Student: The target is the arginine repressor from Corynebacterium.

Target sequence: MIPQSRLARHQKIRDILAAEEIHNQVQLAEALGEFGIEVTQTTLSRDLDEIGARKIKPAGGGKARYVADPETEPDPGGGAELERLRKRIRELAVGLDYSWCFAMLRTAPGGAQYLASFVDRADLPEVVGCTAGDDTIFLLAREPATGKDVYEILRGLRGED

Starting binder: GPITMEDLRALKRSQLERNVAGVVAMFLSGASYDEMRDFLREARRQDRELNARVFAEILRNAQ

Predicted complex (target, then binder):
């Protein structure tokens, strides 16, 4: 019998590890804290063990990062990443806007960095890149796309249907 | 006094402001889109590392 709060925390850890490059437990604790989940390093270390997370050095070089399920087949290309972005926009975006060459996403306090990681992973051809604060993400449009064009793409992801 | 979560949130707001200003300056100076993408991705990586160090300090002070 696993307490419901531990199950929820474990799922959030998996979500964070799938979305972000987390190189140490302090980064993971900070990410959890942005969602109102405060844990000790001892608890977090135990959580990582219980979900089977491992620190893996990428084949192309770079810093080792935590992976929640190293034996899970990653979905190739941007299709799976686009669907992950769609889900997180629907969950987390509380506002959308645009101006000039920028589109903007708004989140609850602490949510912007997490959502921005899904934007980066989706590698949208209309987007040069993004930057995030505490509750705001700016996405730079790649010409000939405009900020409005990127905004329309994001709006479709959030409320299409 | 000790660093708070509100201080960390303020830091993250200033990071956004600085990075937007930086990428706009790059755009106006004729930087390529690849250069602007690299700037934004590196800035975000560096910001996450600083944010984690500040958060670790917050946790130490809460003992």
């Amino acid at each position: 019998m696993i307490p419901q709060s531990r199950l929820a925390r474990h799922q959030k850890i998996r979500d964070i590890l799938a979305a972000e490059e987390i190189h140490n437990q302090v980064q993971l604790a900070e990410a959890l804290g942005e969602f109102g989940i405060e844990v000790t390093q001892t608890t977090l270390s135990r959580d990582l063990d219980e979900i089977g997370a491992r620190k893996i050095k990428p084949a192309g070089g770079g810093k080792a990062r935590y992976v929640a399920d190293p034996e899970t087949e990653p979905d190739p290309g941007g299709g799976a990443e686009l669907e992950r972005l769609r889900k997180r926009i629907r969950e987390l975006a509380v506002g959308l806007d645009y101006s000039w060459c920028f589109a903007m996403l708004r989140t609850a306090p602490g949510g912007a960095q997490y959502l921005a990681s899904f934007v980066d992973r989706a590698d949208l051809p209309e987007v040069v890149g993004c930057t995030a604060g505490d509750d705001t993400i700016f996405l730079l449009a790649r010409e000939p796309a405009t900020g409005k064009d990127v905004y329309e793409i994001l709006r479709g992801l959030r409320g299409e249907d | 006094g000790p660093i708070t979560m509100e201080d960390l949130r303020a830091l993250k707001r200033s990071q956004l402001e600085r990075n937007v200003a930086g990428v706009v300056a790059m755009f106006l100076s004729g930087a390529s889109y690849d250069e602007m993408r690299d700037f934004l991705r590196e800035a975000r990586r560096q910001d996450r590392e600083l944010n984690a160090r500040v958060f670790a300090e917050i946790l130490r002070n809460a003992q």

All structures and outcomes here are computed predictions of the interface, not measurements.

The first step is R37W. In the binder's second helix, R37 forms a salt bridge with target D123, hydrogen-bonds to the V127 and V128 backbone, and sits near the like-charged R142. Is the swap favourable for binding?

Tutor: It is predicted to be unfavourable, and no reliable bound arrangement emerges. Tryptophan probably cannot replace arginine's charge and multiple hydrogen bonds. The starting design remains the parent, meaning the best so far.

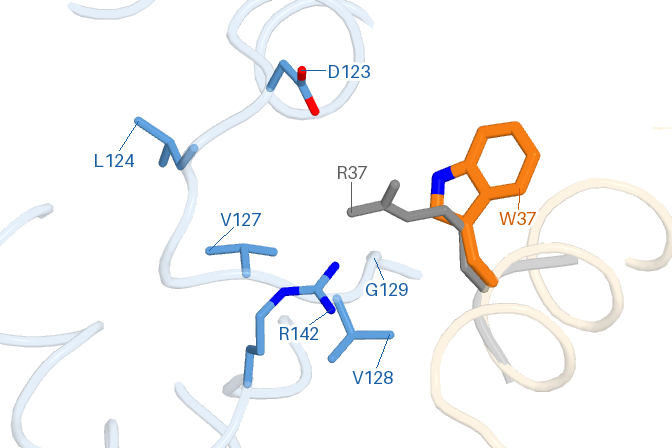
R37W near target D123, V127, V128 and R142, with the old side chain gray, the new one orange and target residues blue. The close-ups each come from a single predicted structure, whose polar contacts are dashed; the text goes by what most predictions agree on, which may be fewer bonds.

Student: In the binder's first helix, K12 pairs with target E30, E34 and D134. Should K12I bind worse than the parent?

Tutor: Yes, far worse by prediction, with the binder's placement uncertain. Isoleucine likely leaves those acidic groups without a partner.

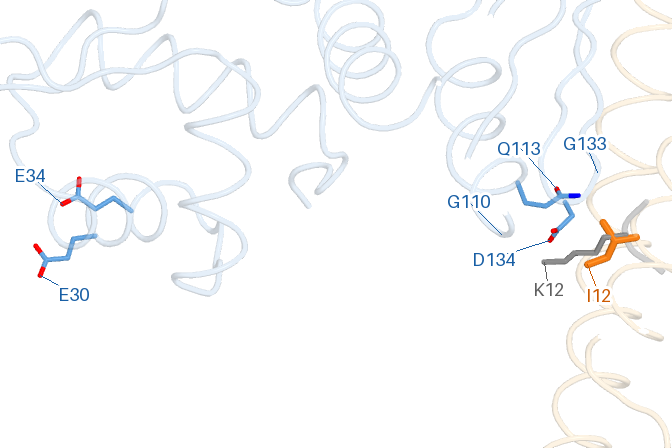
K12I near target E30, E34, G133 and D134.

Student: Back at binder R37, with its links to target D123 and the backbone, what affinity change is expected for R37L?

Tutor: A decrease, again without a dependable model of the complex. Both large and moderate hydrophobic replacements lose ground, suggesting that the site favors a long polar side chain.

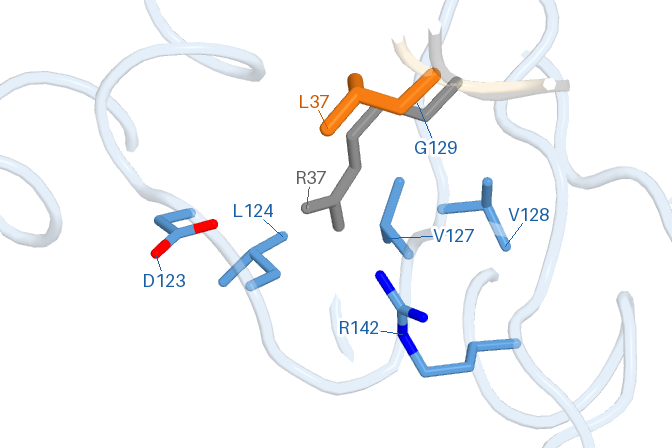
R37L near target D123, V127, V128 and R142.

Student: Binder Y33, in the second helix, rests against target V128, R142 and E143 and hydrogen-bonds to E143. Would Y33Q destabilise the complex?

Tutor: No, the complex is predicted to be more stable, and this becomes the parent. Q33 still touches V128 and R142 and hydrogen-bonds to the E143 backbone. Binder D34 gains a salt bridge with target R142, and binder R44 reaches target A116. Removing the ring may let the helix settle better.

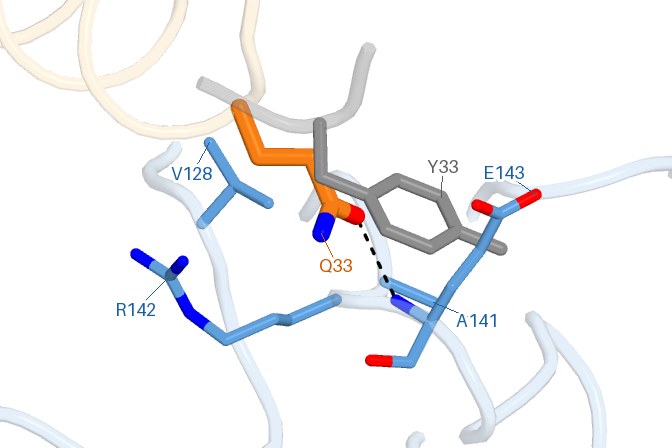
Y33Q near target V128, R142 and E143.

Student: Binder R9, early in the first helix, lies against target D134. How does R9K compare with the new parent?

Tutor: Its predicted affinity falls short. Lysine keeps the charge and still touches D134, so the contacts don't explain the drop.

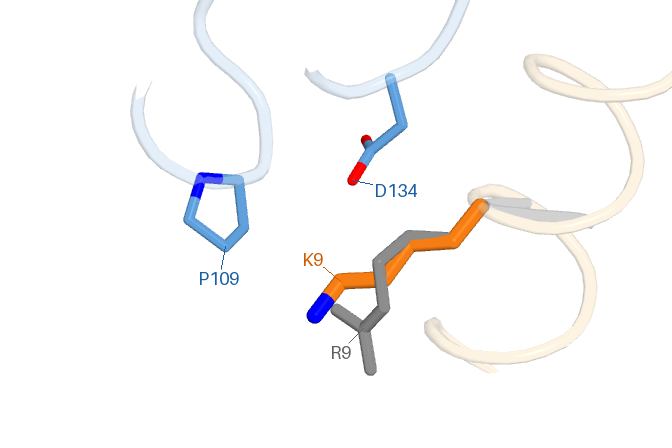
R9K near target P109 and D134, with the old binder laid onto the new pose.

Student: Binder L16, midway along the first helix, nestles against target T131, A132, G133, T136 and F138. Is L16A favourable?

Tutor: Strongly unfavourable, the prediction says. Alanine reaches only F138. Binder L40 also loses target T131, and binder R44 loses a hydrogen bond to target Q113. The small side chain probably leaves a gap.

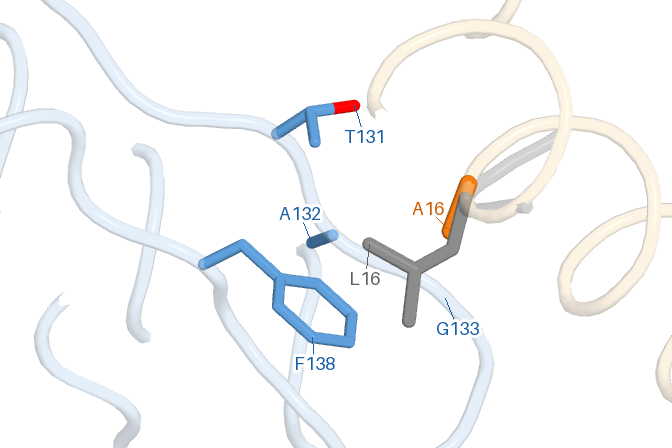
L16A near target T131, A132, G133 and F138, with the old binder laid onto the new pose.

Student: Should L16E, on that same target patch from T131 to F138, bind worse than the parent?

Tutor: Yes, it is expected to bind much worse, and its position on the target is unresolved. Burying a carboxylate where leucine fits is likely costly, especially near target D134 and D135.

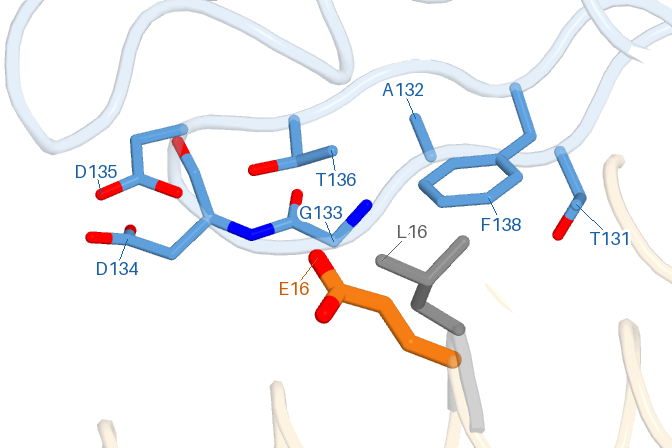
L16E near target T131, D134, D135 and F138, with the variant laid onto the earlier design's pose.

Student: One turn along, binder N19 touches and hydrogen-bonds to target T131. What affinity change is expected for N19S?

Tutor: A decrease. Serine keeps the contact but not the hydrogen bond, perhaps because it is too short. The bond from binder R44 to target Q113 also disappears.

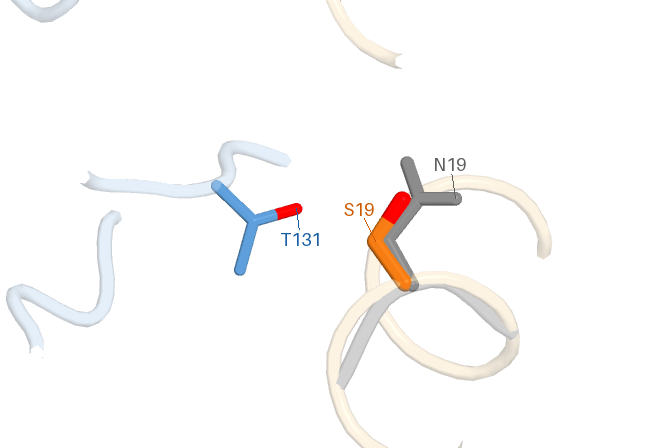
N19S near target T131, with the old binder laid onto the new pose.

Student: Would L16R, replacing the binder leucine that covers target T131 to G133, T136 and F138, destabilise the complex?

Tutor: Yes, severely in the prediction, which yields no trustworthy arrangement. Neither charge suits this spot, so it probably needs a snug nonpolar group.

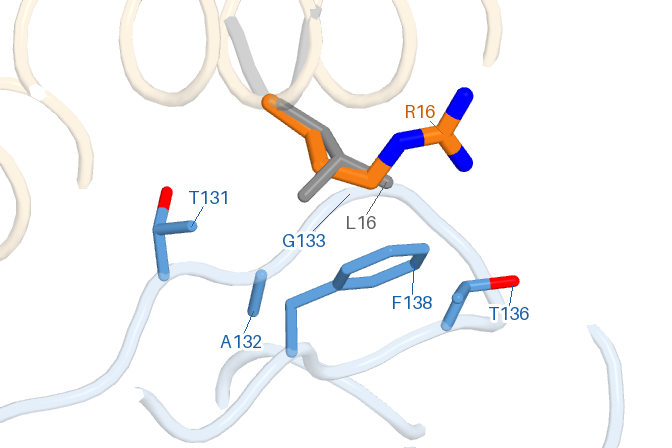
L16R near target T131, G133, T136 and F138, with the variant laid onto the earlier design's pose.

Student: Binder L50, in the second helix, has no lasting target contact. How does L50R compare with the parent?

Tutor: Predicted affinity matches closely, so the parent stays. Arginine finds no steady partner either, though the binder shifts and its Q15 hydrogen-bonds to target Q113. The position seems to lie outside the interface.

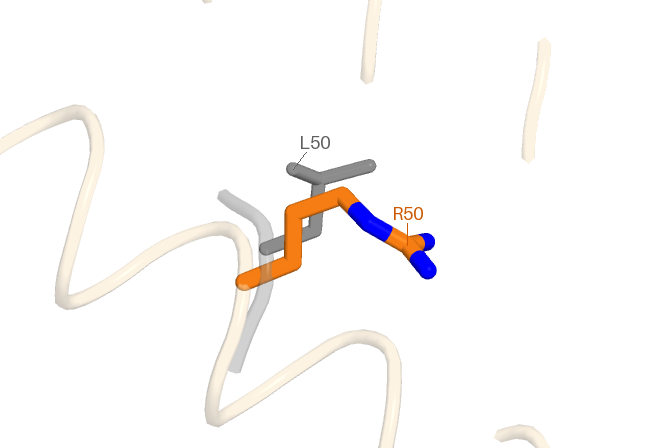
L50R, with no target residue close enough to be drawn.

Student: Binder R13, in the first helix, only grazes target G133 and D134. Is R13F favourable?

Tutor: It is computed to be very unfavourable. Phenylalanine makes no consistent contact. Binder K12 regains a salt bridge with target D134, while binder R44 loses its bond to target Q113. These changes hardly explain so large a loss, though positive charge near the acidic loop may matter.

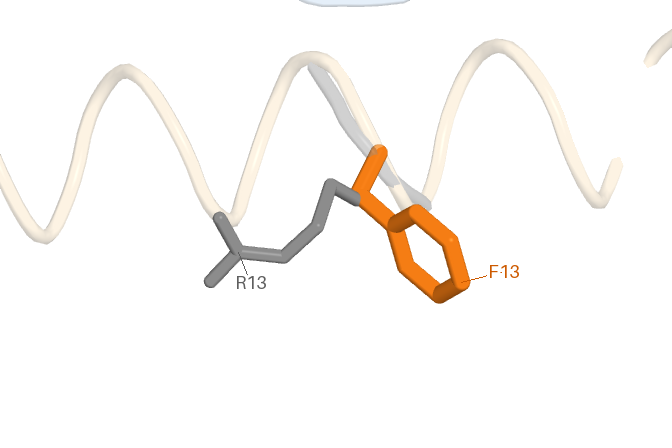
R13F, with the old binder laid onto the new pose and no target residue close enough to be drawn.

Student: Binder Q33 touches target V128 and R142 and bonds to the E143 backbone. Should Q33I bind worse?

Tutor: No, it is predicted to bind about the same, and Q33 stays. Isoleucine touches only V128, and the binder moves. Its D34 and R37 lose their salt bridges, while its R9, K12 and D47 gain contacts with target P109, D134 and Q113, respectively. These may offset each other, and glutamine's hydrogen bond looks dispensable.

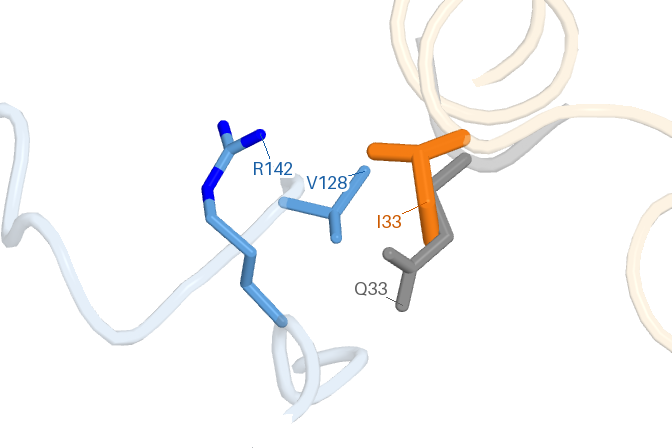
Q33I near target V128 and R142, with the old binder laid onto the new pose.

Student: What affinity change is expected for L16I, where the binder's leucine meets target T131, A132, G133, T136 and F138?

Tutor: A large decrease. Isoleucine touches the same residues, but the binder shifts. Its M36 loses target L140 and its L40 loses target T131, although its K12 and R48 gain contacts. Branching next to the backbone probably changes how the helices sit, so shape seems to matter as well as hydrophobicity.

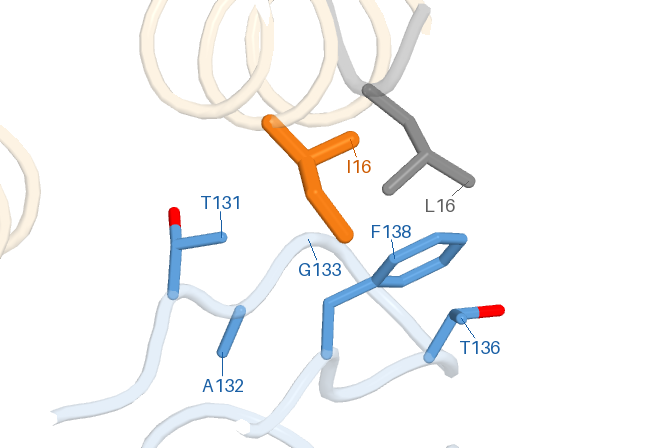
L16I near target T131, A132, G133, T136 and F138.

Student: Would R9F, at the binder arginine lying against target D134, destabilise the complex?

Tutor: Yes, the predicted loss is large, and the docking is left in doubt. A neutral ring likely suits the acidic loop poorly. Since lysine also falls short, arginine's reach or broad charged tip may count too.

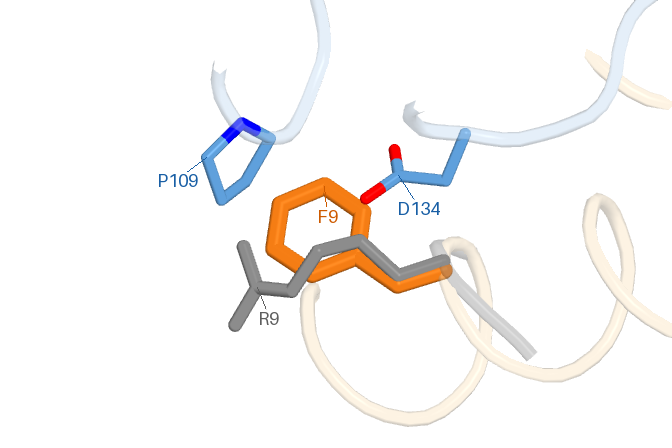
R9F near target P109 and D134.

Student: Binder V24, in the first helix, makes no steady target contact in the parent. How does V24T compare?

Tutor: It outperforms the parent in predicted affinity and takes its place, keeping Q33. Threonine just brushes target F102, while binder D34 and R44 lose their links to target R142 and Q113. The contacts don't account for the gain.

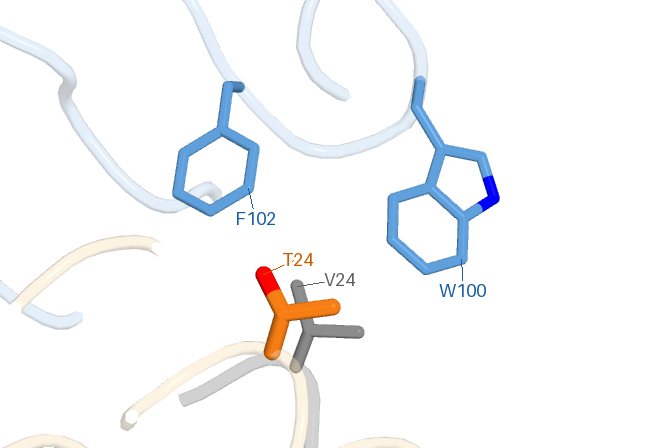
V24T near target W100 and F102.

Student: Binder A52, late in the second helix, now has no consistent target partner. Is A52S favourable?

Tutor: It looks neutral in the prediction and is not kept. The binder shifts, and serine skims target D69 and E71, probably too lightly to matter.

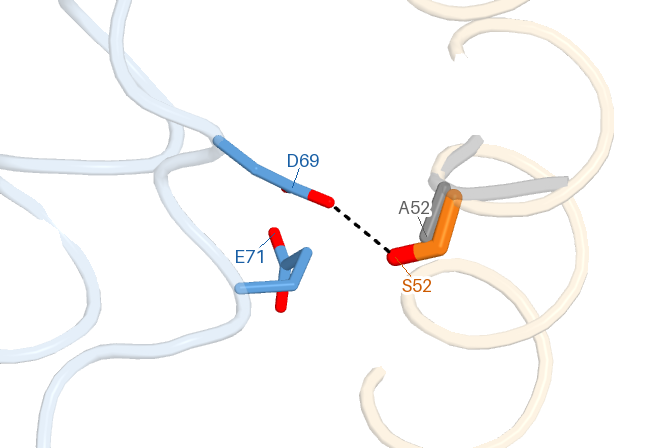
A52S near target D69 and E71, with the old binder laid onto the new pose.

Student: Binder F27, near the end of the first helix, also lacks a steady target contact. Should F27V bind worse than the parent?

Tutor: No, it is predicted to bind better, and V27 joins Q33 and T24 in the parent. Valine fits against target W100, C101 and L140, and binder L28 now reaches W100. The smaller side chain probably lets the helix end approach this hydrophobic surface.

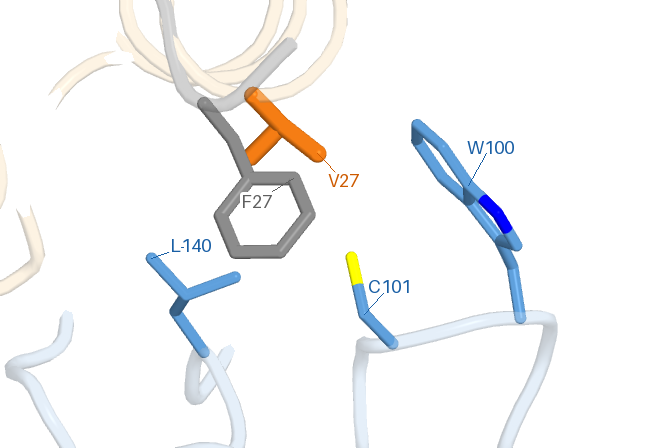
F27V near target W100, C101 and L140.

Student: One turn earlier, binder V23 rests on target F102. What affinity change is expected for V23Y?

Tutor: A steep decrease. Tyrosine touches F102 and L140, but the binder is displaced. Its K12 and D47 gain polar contacts, while its N19, V27 and L28 lose packing against target T131, C101 and W100, respectively. The ring likely wedges the surfaces apart.

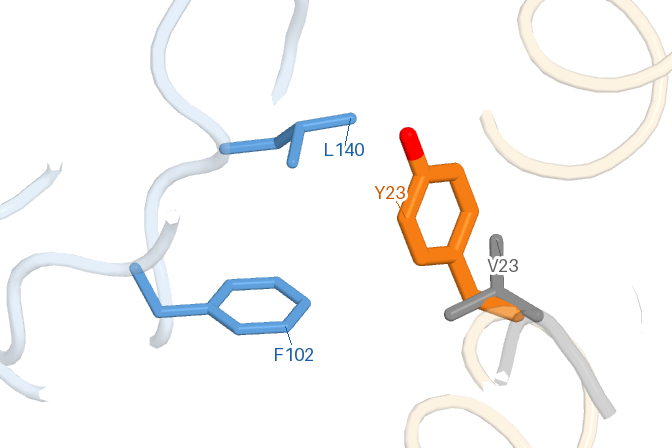
V23Y near target F102 and L140, with the old binder laid onto the new pose.

Student: Which design comes out best overall?

Tutor: The one carrying Y33Q, V24T and F27V. It is predicted to bind far better than the start, with a confidently modelled interface.

Final binder: GPITMEDLRALKRSQLERNVAGVTAMVLSGASQDEMRDFLREARRQDRELNARVFAEILRNAQ

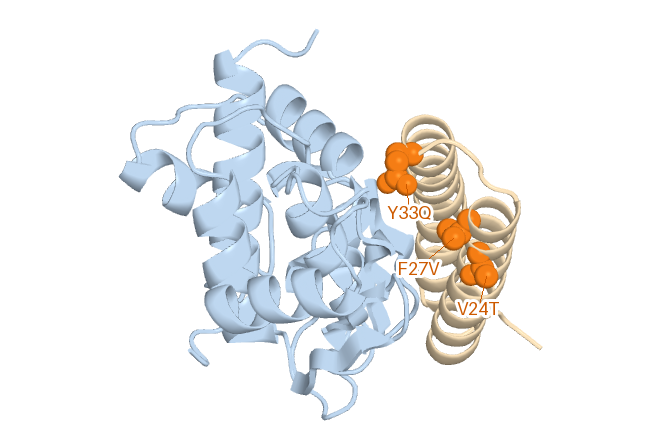
The whole final complex, with the target pale blue, the binder pale orange and side chains that differ from the start as orange spheres.

Student: What does this target want from a binder?

Tutor: The predictions favor close packing on its strands, with polar residues around the edges. Binder position 16 needs leucine against target T131 to G133, T136 and F138, and N19 supplies a hydrogen bond to T131. Compact side chains suit binder positions 23, 24 and 27, with valine on target F102, threonine beside W100, and valine against W100, C101 and L140. Binder V20, L28, M36 and L40 extend the packing, though no swap tests them.

Near the target's D134 loop, the predictions favor keeping binder R9, K12 and R13. On the second helix they favor R37, although its salt bridge is absent from the final model, and glutamine or isoleucine at 33 beside target V128. Binder R44 pairs with target D120, while binder positions 50 and 52 tolerate the swaps tried.

They disfavor rings at binder positions 23, 27 and 33, hydrophobic replacements for the basic residues at 9, 12, 13 and 37, and shrinking N19. At 16, even a change as modest as isoleucine is best avoided.